The starting design was a nanobody (VHH) of 124 residues, built against a cation transporter from Anaerovibrio; the target sequence may be a single domain of that protein. The model could not place this nanobody reliably on the target, so there were no starting contacts worth reading. All structures and outcomes described here were computed, and none was measured. Each trial was compared with the baseline, meaning the best design so far, and only a variant that outranked it took its place. Residues are numbered sequentially along each chain as shown, not by an antibody numbering scheme.

Target sequence: MKKNIKLDGLDCAVCAGKMEDGISKLEGVKSCKISYMSQRMIIDVEDGSYDTVMKSAKKIIHDLEPDVIING

Starting nanobody sequence: QVQLVESGGGLVQTGDSLRLSCAASGRISHIDQMGWFRQAPGKERELVAAINSDGSITYYADFAKGRFTISRDNAKNMLYLRMSSLKPEDTAVYYCAAAYNLVITTSAEKYMYWGQGTQVTVSS

Structure prediction before any mutation:
């Protein structure tokens, strides 16, 4: 299951790279790409894993940039 | 960012006990899993023990069961490994690690943050 999610307030390109790397390590994530320029995360997750993955991804994003708003 | 710093390693004799400590700093309130891994010369890094966020669930590798105890003190942001009945085959660099997975994972590649390691050497 592939989702395109807006990350409002993403203002650090280095942090976006760290988010991408950390989220790619989560159980149930097939792939993760974060574009600083577009303010978007394209994430592909195993079927049935979306809610669990997004719970952990939110923690990673918040620990790196606490003001980012995740719309998905 | 999360920073992990291990301490308490050293040279000990067979049968001795040793307690390793790992100090965690940064935005650590969202960390779910912490664990200890070890790497002996010429070997791959292997799980020793893991513990979840509130300490209610622990996992031990077979070689650690009955000899090692993992614990964490969330008020002090510390992770501990108490090692007893140490053997020469326990000689390794011991690493503290942290992960965001909601369930305990034994796979090193799932851990996002790592310390620099502390050397434990057990002489015969």

## Trial 1: L102Q/K110R

Two CDR3 substitutions were made together, Leu102 to Gln and Lys110 to Arg. The pair was superior by the score, by a plain margin, and became the baseline.

With both in place, the model settled on a binding position. The binder's Gln102 lay against the target's Thr52 and hydrogen-bonded to Ser56, while Arg110 rested against Glu27. A polar side chain probably suits Thr52 and Ser56 better than greasy Leu. At position 110 the positive charge was kept, facing an acidic residue. The trial does not show which change mattered more.

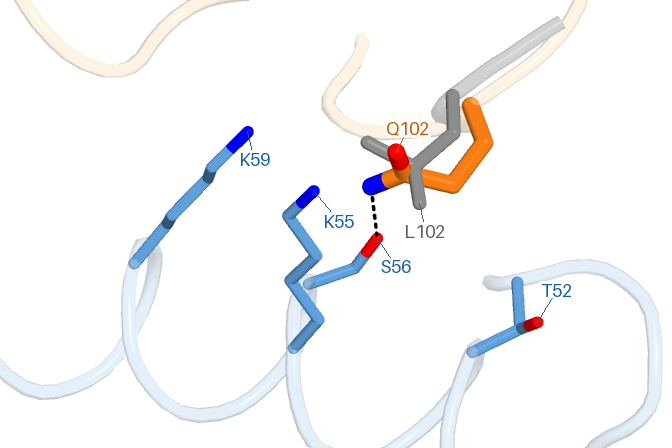
Close-up of L102Q, with the old side chain in gray, the new one in orange and the target's Thr52, Lys55, Ser56 and Lys59 in blue. Here and below, any dashes link polar atoms that lie close in one sampled model; the description keeps to bonds found in a majority of the models.

## Trial 2: D32V/Y100F

This trial joined Asp32 to Val in CDR1 with Tyr100 to Phe in CDR3. The pair was predicted to be strongly damaging, and the baseline stayed.

In the baseline, Asp32 formed a salt bridge with the target's Lys59. Tyr100 lay against Lys59, Ile60 and Asp63, hydrogen-bonded to Asp63, and made a backbone hydrogen bond to Ser56. Val has no charge to offer Lys59, and Phe keeps the ring of Tyr but lacks its hydroxyl. Either loss could have hurt, and the variant had no reliable placement to help separate them.

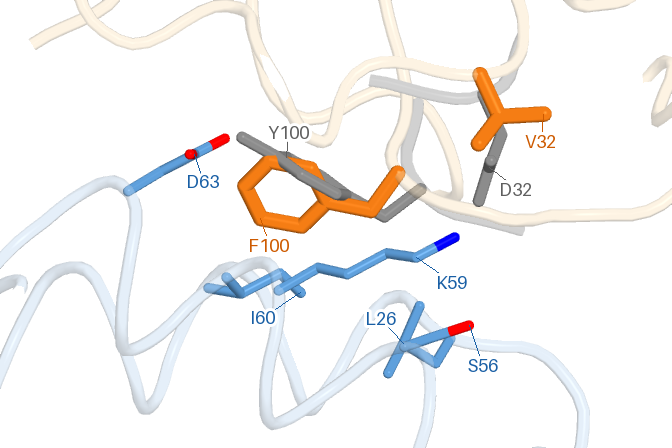
Close-up of Y100F and D32V, laid onto the earlier design's pose, with the target's Leu26, Ser56, Lys59, Ile60 and Asp63.

## Trial 3: I31T/Y111T

Ile31 in CDR1 and Tyr111 in CDR3 both became Thr. Predicted affinity was much lower, so the baseline was kept.

Both residues had only marginal contact before: Ile31 with the target's Asp63, and Tyr111 with Lys25. The variant was not placed with confidence. Thr is smaller than Tyr and has no aromatic ring, but such slight contacts do not explain so large a drop.

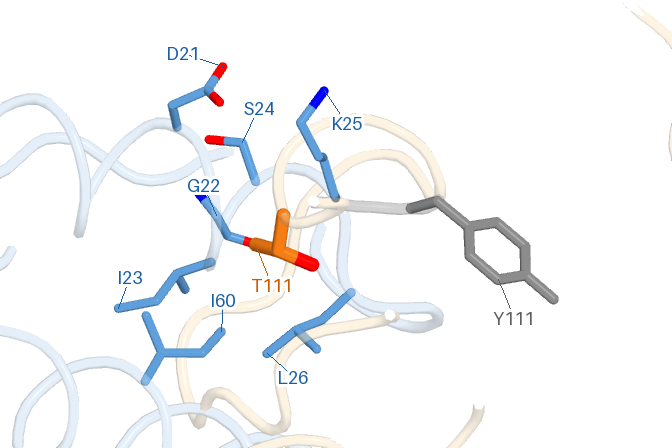
Close-up of Y111T, laid onto the earlier design's pose, with the target's Asp21, Gly22, Ile23, Ser24, Lys25, Leu26 and Ile60.

## Trial 4: M112K

A single CDR3 substitution turned Met112 into Lys. The predicted effect was strongly negative, and the baseline did not change.

Met112 had been nestled against the target's Gly22 and Ile60. Lys is of similar length but carries a positive charge, which is probably unwelcome beside nonpolar Ile60. The model found no dependable position for the variant. As this was the only change, the loss belongs to position 112.

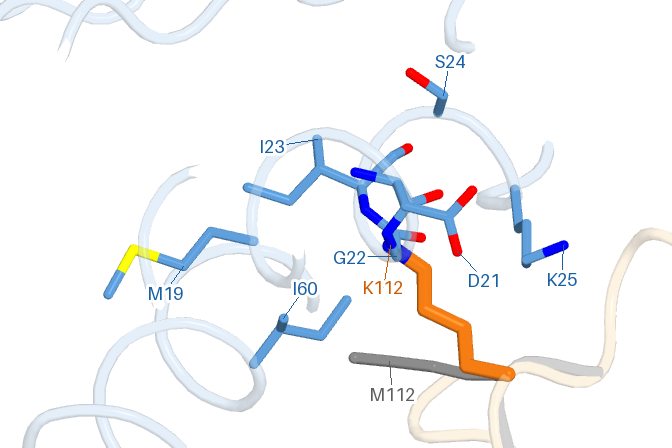
Close-up of M112K, laid onto the earlier design's pose, with the target's Met19, Asp21, Gly22, Ile23, Ser24, Lys25 and Ile60.

## Trial 5: I31V/M112F

Here Ile31 was trimmed to Val, and Met112 was replaced by Phe. The variant was predicted to bind more weakly than the baseline, a plain loss but not a drastic one, and it was not carried forward.

Met112 had the more substantial baseline contacts, with the target's Gly22 and Ile60, whereas Ile31 only grazed Asp63. Phe is nonpolar like Met, but its bulky ring may not fill the same space as a slim, flexible chain. The Ile31 change was also present, so that reading is tentative.

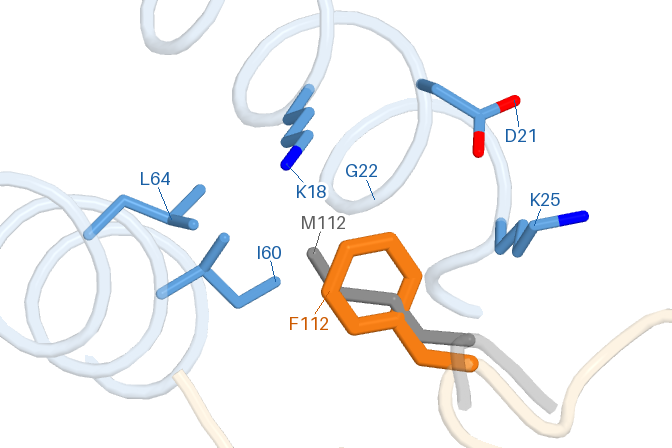
Close-up of M112F, with the target's Lys18, Asp21, Gly22, Lys25, Ile60 and Leu64.

## Trial 6: D32Q/M112Y

Asp32 was changed to Gln in CDR1, and Met112 to Tyr in CDR3. Together they were far inferior by the score, and the baseline remained in place.

Gln is polar but uncharged, so it could not keep the salt bridge that Asp32 had made with the target's Lys59. Tyr brought a large ring and a hydroxyl to the spot where Met112 had met Gly22 and Ile60. Either change may have contributed; the pose was too uncertain to tell.

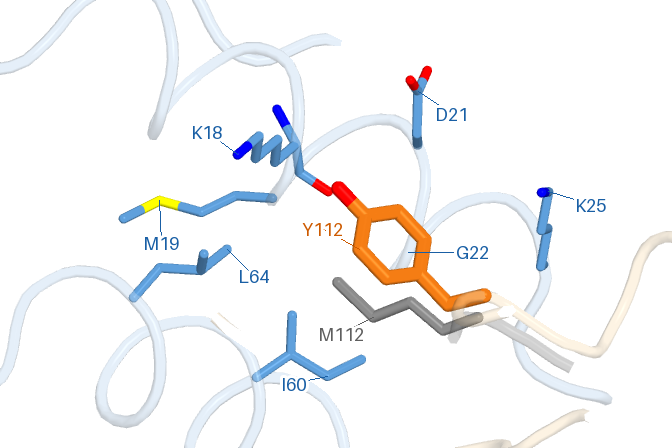
Close-up of M112Y, with the target's Lys18, Met19, Asp21, Gly22, Lys25, Ile60 and Leu64.

## Trial 7: I31S/Y111S

Positions 31 and 111 were revisited, this time with Ser at both. The substitutions were predicted to be severely damaging, and the baseline was retained.

Ser is small and polar, so the variant gave up the greasy side chain of Ile31 and the aromatic ring of Tyr111. Their baseline contacts, with the target's Asp63 and Lys25 respectively, were again too slight to account for the result. The new placement was unreliable, leaving the cause open.

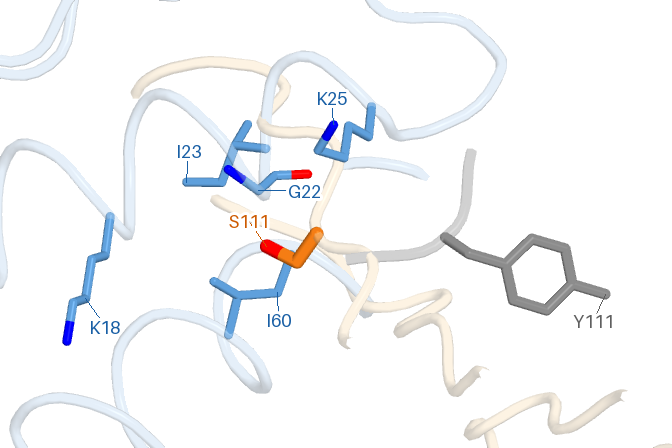
Close-up of Y111S, laid onto the earlier design's pose, with the target's Lys18, Gly22, Ile23, Lys25 and Ile60.

## Trial 8: N101Y/R110E

Two CDR3 residues changed: Asn101 to Tyr and Arg110 to Glu. Predicted affinity fell a long way, and neither substitution was kept.

Arg110 had rested against the target's Glu27, so Glu at this position would replace attraction with repulsion between like charges. Asn101 had sat against Leu26, where Tyr is much bulkier. The charge reversal is the easier loss to rationalize, but the trial did not isolate it.

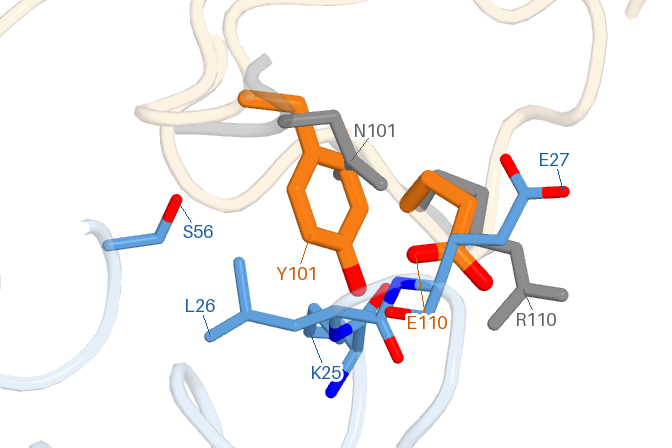
Close-up of N101Y and R110E, laid onto the earlier design's pose, with the target's Lys25, Leu26, Glu27 and Ser56.

## Trial 9: S29P

Ser29 in CDR1 was replaced by Pro, with nothing else altered. This variant was predicted to bind far more tightly, and it became the new baseline.

Ser29 had made no lasting contact with the target, while Pro29 rested against Asp63. Nearby in CDR1, the side chain of Arg27 gained a hydrogen bond to the backbone of His62, and His30 gained a backbone hydrogen bond to Asp63. Pro's larger, less polar side chain probably gave the loop more surface to set against the target. The gain belongs to this one substitution, though its neighbors' new contacts may be part of how it worked.

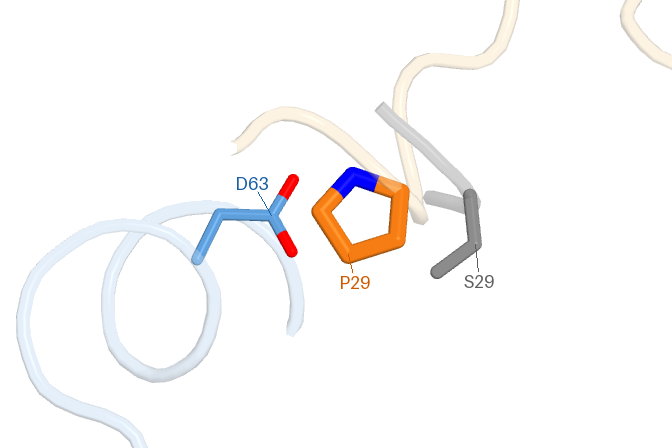
Close-up of S29P, with the target's Asp63.

## Trial 10: N101D

Asn101 in CDR3 became Asp, a change of almost no size but a full negative charge. It was predicted to be highly damaging, and the S29P design stayed as the baseline.

Asn101 had been in contact with the target's Leu26. A charged group is likely to be a poorer neighbor for that nonpolar side chain than neutral Asn. The variant's own contacts could not be read with confidence.

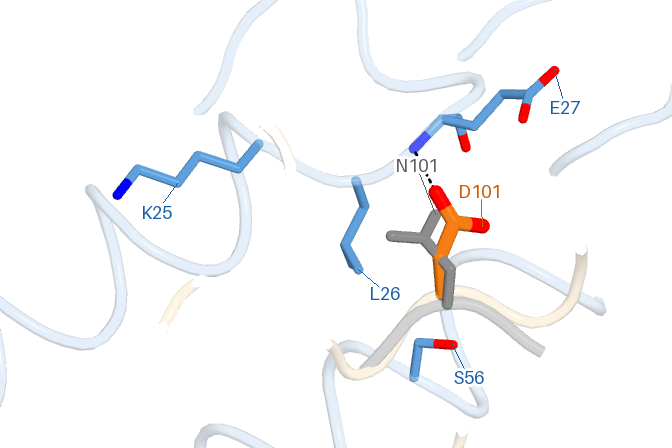
Close-up of N101D, with the target's Lys25, Leu26, Glu27 and Ser56.

## Trial 11: Y100N/R110D

In CDR3, Tyr100 was cut down to Asn and Arg110 was switched to Asp. The pair was predicted to bind much more weakly, so the baseline stood.

Tyr100 still had its broad contact with the target's Lys59, Ile60 and Asp63, along with its hydrogen bonds to Asp63 and, through its backbone, to Ser56. Arg110 now formed a salt bridge with Glu27. Asn has no ring to cover that surface, and Asp would face Glu27 with the same charge. The two losses cannot be weighed separately.

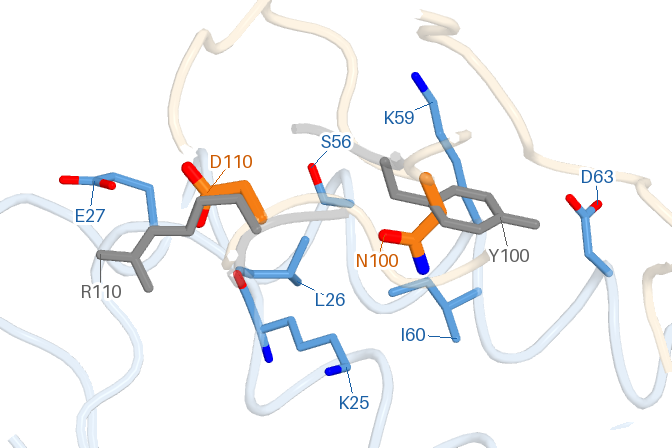
Close-up of Y100N and R110D, laid onto the earlier design's pose, with the target's Lys25, Leu26, Glu27, Ser56, Lys59, Ile60 and Asp63.

## Trial 12: I28K/Q102A

Ile28 in CDR1 was changed to Lys, and Gln102 in CDR3 to Ala. The predicted effect was strongly negative, and the baseline held.

Gln102 had lain against the target's Thr52 and hydrogen-bonded to Ser56; Ala102 only brushed both. Position 28 touched Asp63 lightly before and after. Arg27 and His30 lost hydrogen bonds at Asp63, while Arg110 gained one to the backbone of Lys25 and Tyr113 gained one to Asp63. Small, nonpolar Ala cannot replace Gln's polar contact, which probably contributed, but Lys28 may have mattered too.

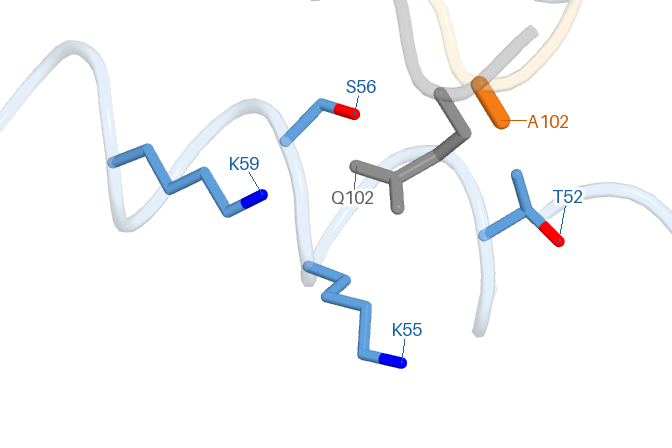
Close-up of Q102A, with the target's Thr52, Lys55, Ser56 and Lys59.

## Trial 13: R27K/Y100N

Arg27 in CDR1 became Lys, and Tyr100 again became Asn. By the score the variant was far inferior, and the baseline was unchanged.

Arg27 had hydrogen-bonded to the backbone of the target's His62 and Asp63 and lain along Asp63 and Pro66. Lys keeps the positive charge but has fewer groups for hydrogen bonding. Asn100 again lacked the aromatic ring of Tyr. The second point fits the earlier Y100N result, though that trial also carried another change.

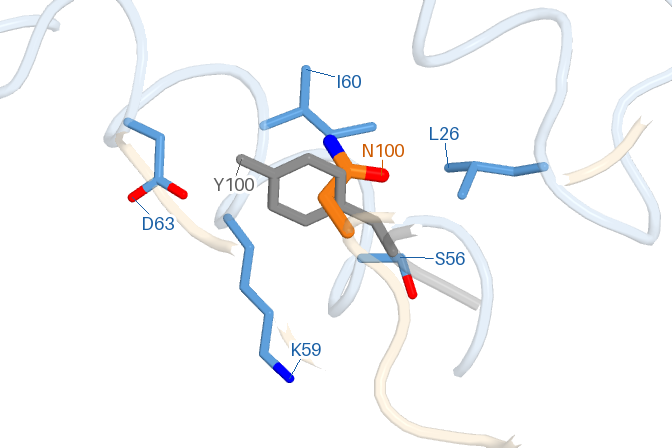
Close-up of Y100N, laid onto the earlier design's pose, with the target's Leu26, Ser56, Lys59, Ile60 and Asp63.

## Trial 14: D32E/I57T

Asp32 was lengthened to Glu in CDR1, and Ile57 in CDR2 was replaced by Thr. The combination was predicted to be advantageous, by a plain margin, and became the baseline.

Glu32 kept the salt bridge to the target's Lys59 and also lay against that residue, as its longer side chain may allow. Position 57 had no lasting contact with the target in either design. The visible gain was therefore at position 32, but the trial cannot rule out a contribution from Thr57.

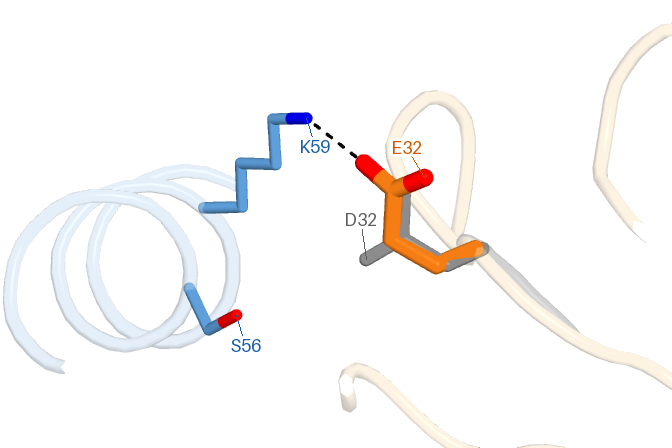
Close-up of D32E, with the target's Ser56 and Lys59.

## Trial 15: N101D

The Asn101 to Asp substitution was repeated, now on the updated baseline. Predicted affinity was again much lower, and Asn101 was retained.

This time the contacts could be compared. Asp101 kept the side-chain hydrogen bond to the backbone of the target's Glu27 but lost contact with Leu26, and its negative charge sat close to that of Glu27. Repulsion between the two is a likely cause. In CDR1, contacts from Arg27, Pro29 and His30 to His62 and Asp63 were also lost.

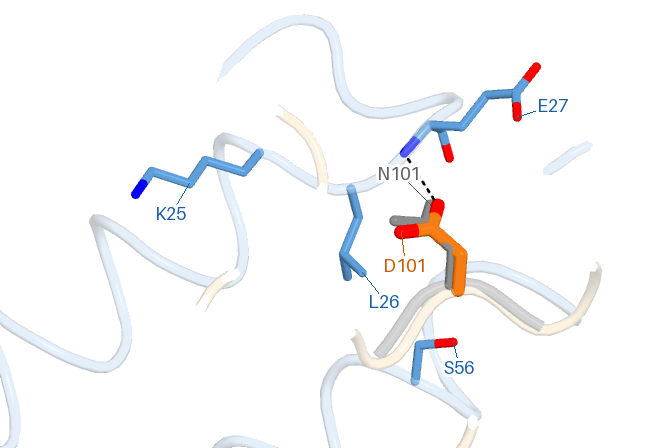
Close-up of N101D, with the target's Lys25, Leu26, Glu27 and Ser56.

## Trial 16: I28N/Y113L

Ile28 in CDR1 became Asn, and Tyr113 in CDR3 became Leu. The pair was predicted to be tolerated, scoring about level with the baseline, which was not replaced.

Asn28 gained a backbone hydrogen bond to the target's Lys59, as did His30, and Gln1 came to rest against Leu64. In exchange, Arg27 lost its contacts with His62 and Asp63. Tyr113 had only grazed Leu64, and Leu113 made no lasting contact. These gains and losses may roughly have cancelled out.

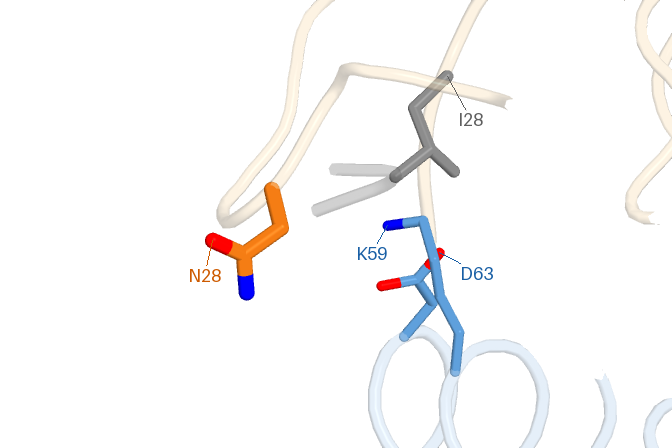
Close-up of I28N, with the old binder laid onto the new pose and the target's Lys59 and Asp63.

## The best design

The best design overall was the baseline set in trial 14, carrying S29P/L102Q/D32E/I57T/K110R. It was predicted to bind far more tightly than the starting nanobody, and its interface was modelled with confidence.

Final nanobody sequence: QVQLVESGGGLVQTGDSLRLSCAASGRIPHIEQMGWFRQAPGKERELVAAINSDGSTTYYADFAKGRFTISRDNAKNMLYLRMSSLKPEDTAVYYCAAAYNQVITTSAERYMYWGQGTQVTVSS

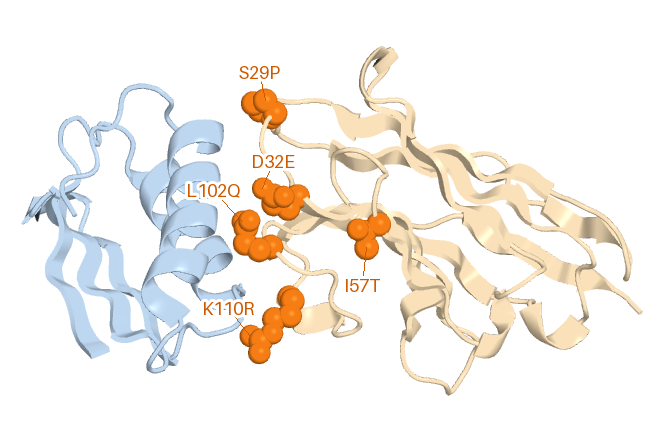
The whole final complex, with the target in pale blue, the binder in pale orange and the side chains that differ from the start as orange spheres.

## What this target wants from a binder

The predictions favor a binder that matches charge at two places. Position 32 should be acidic to pair with the target's Lys59; Glu did better than Asp, though it arrived with I57T, and the uncharged choices failed in company. Position 110 should be basic to face Glu27, and acidic residues there are best avoided, although they too were tried only in pairs.

Tyr100 is worth keeping for its broad contact with Lys59, Ile60 and Asp63. Phe and Asn both fared badly there, always beside another change. Position 102 favors a polar side chain that can reach Ser56, such as Gln. Met112 suits Gly22 and Ile60: Lys was clearly harmful by itself, and Phe and Tyr also lost ground in paired trials.

Asn101 should stay neutral, since Asp failed twice as a lone substitution near Glu27. In CDR1, Pro29 has the clearest support of any gain, and Arg27 looks worth keeping for its contacts with His62, Asp63 and Pro66. Shrinking Tyr111 along with changing Ile31 is best avoided, even though the contacts do not say why. Positions 28 and 113 appear more forgiving, at least for the Asn and Leu pair.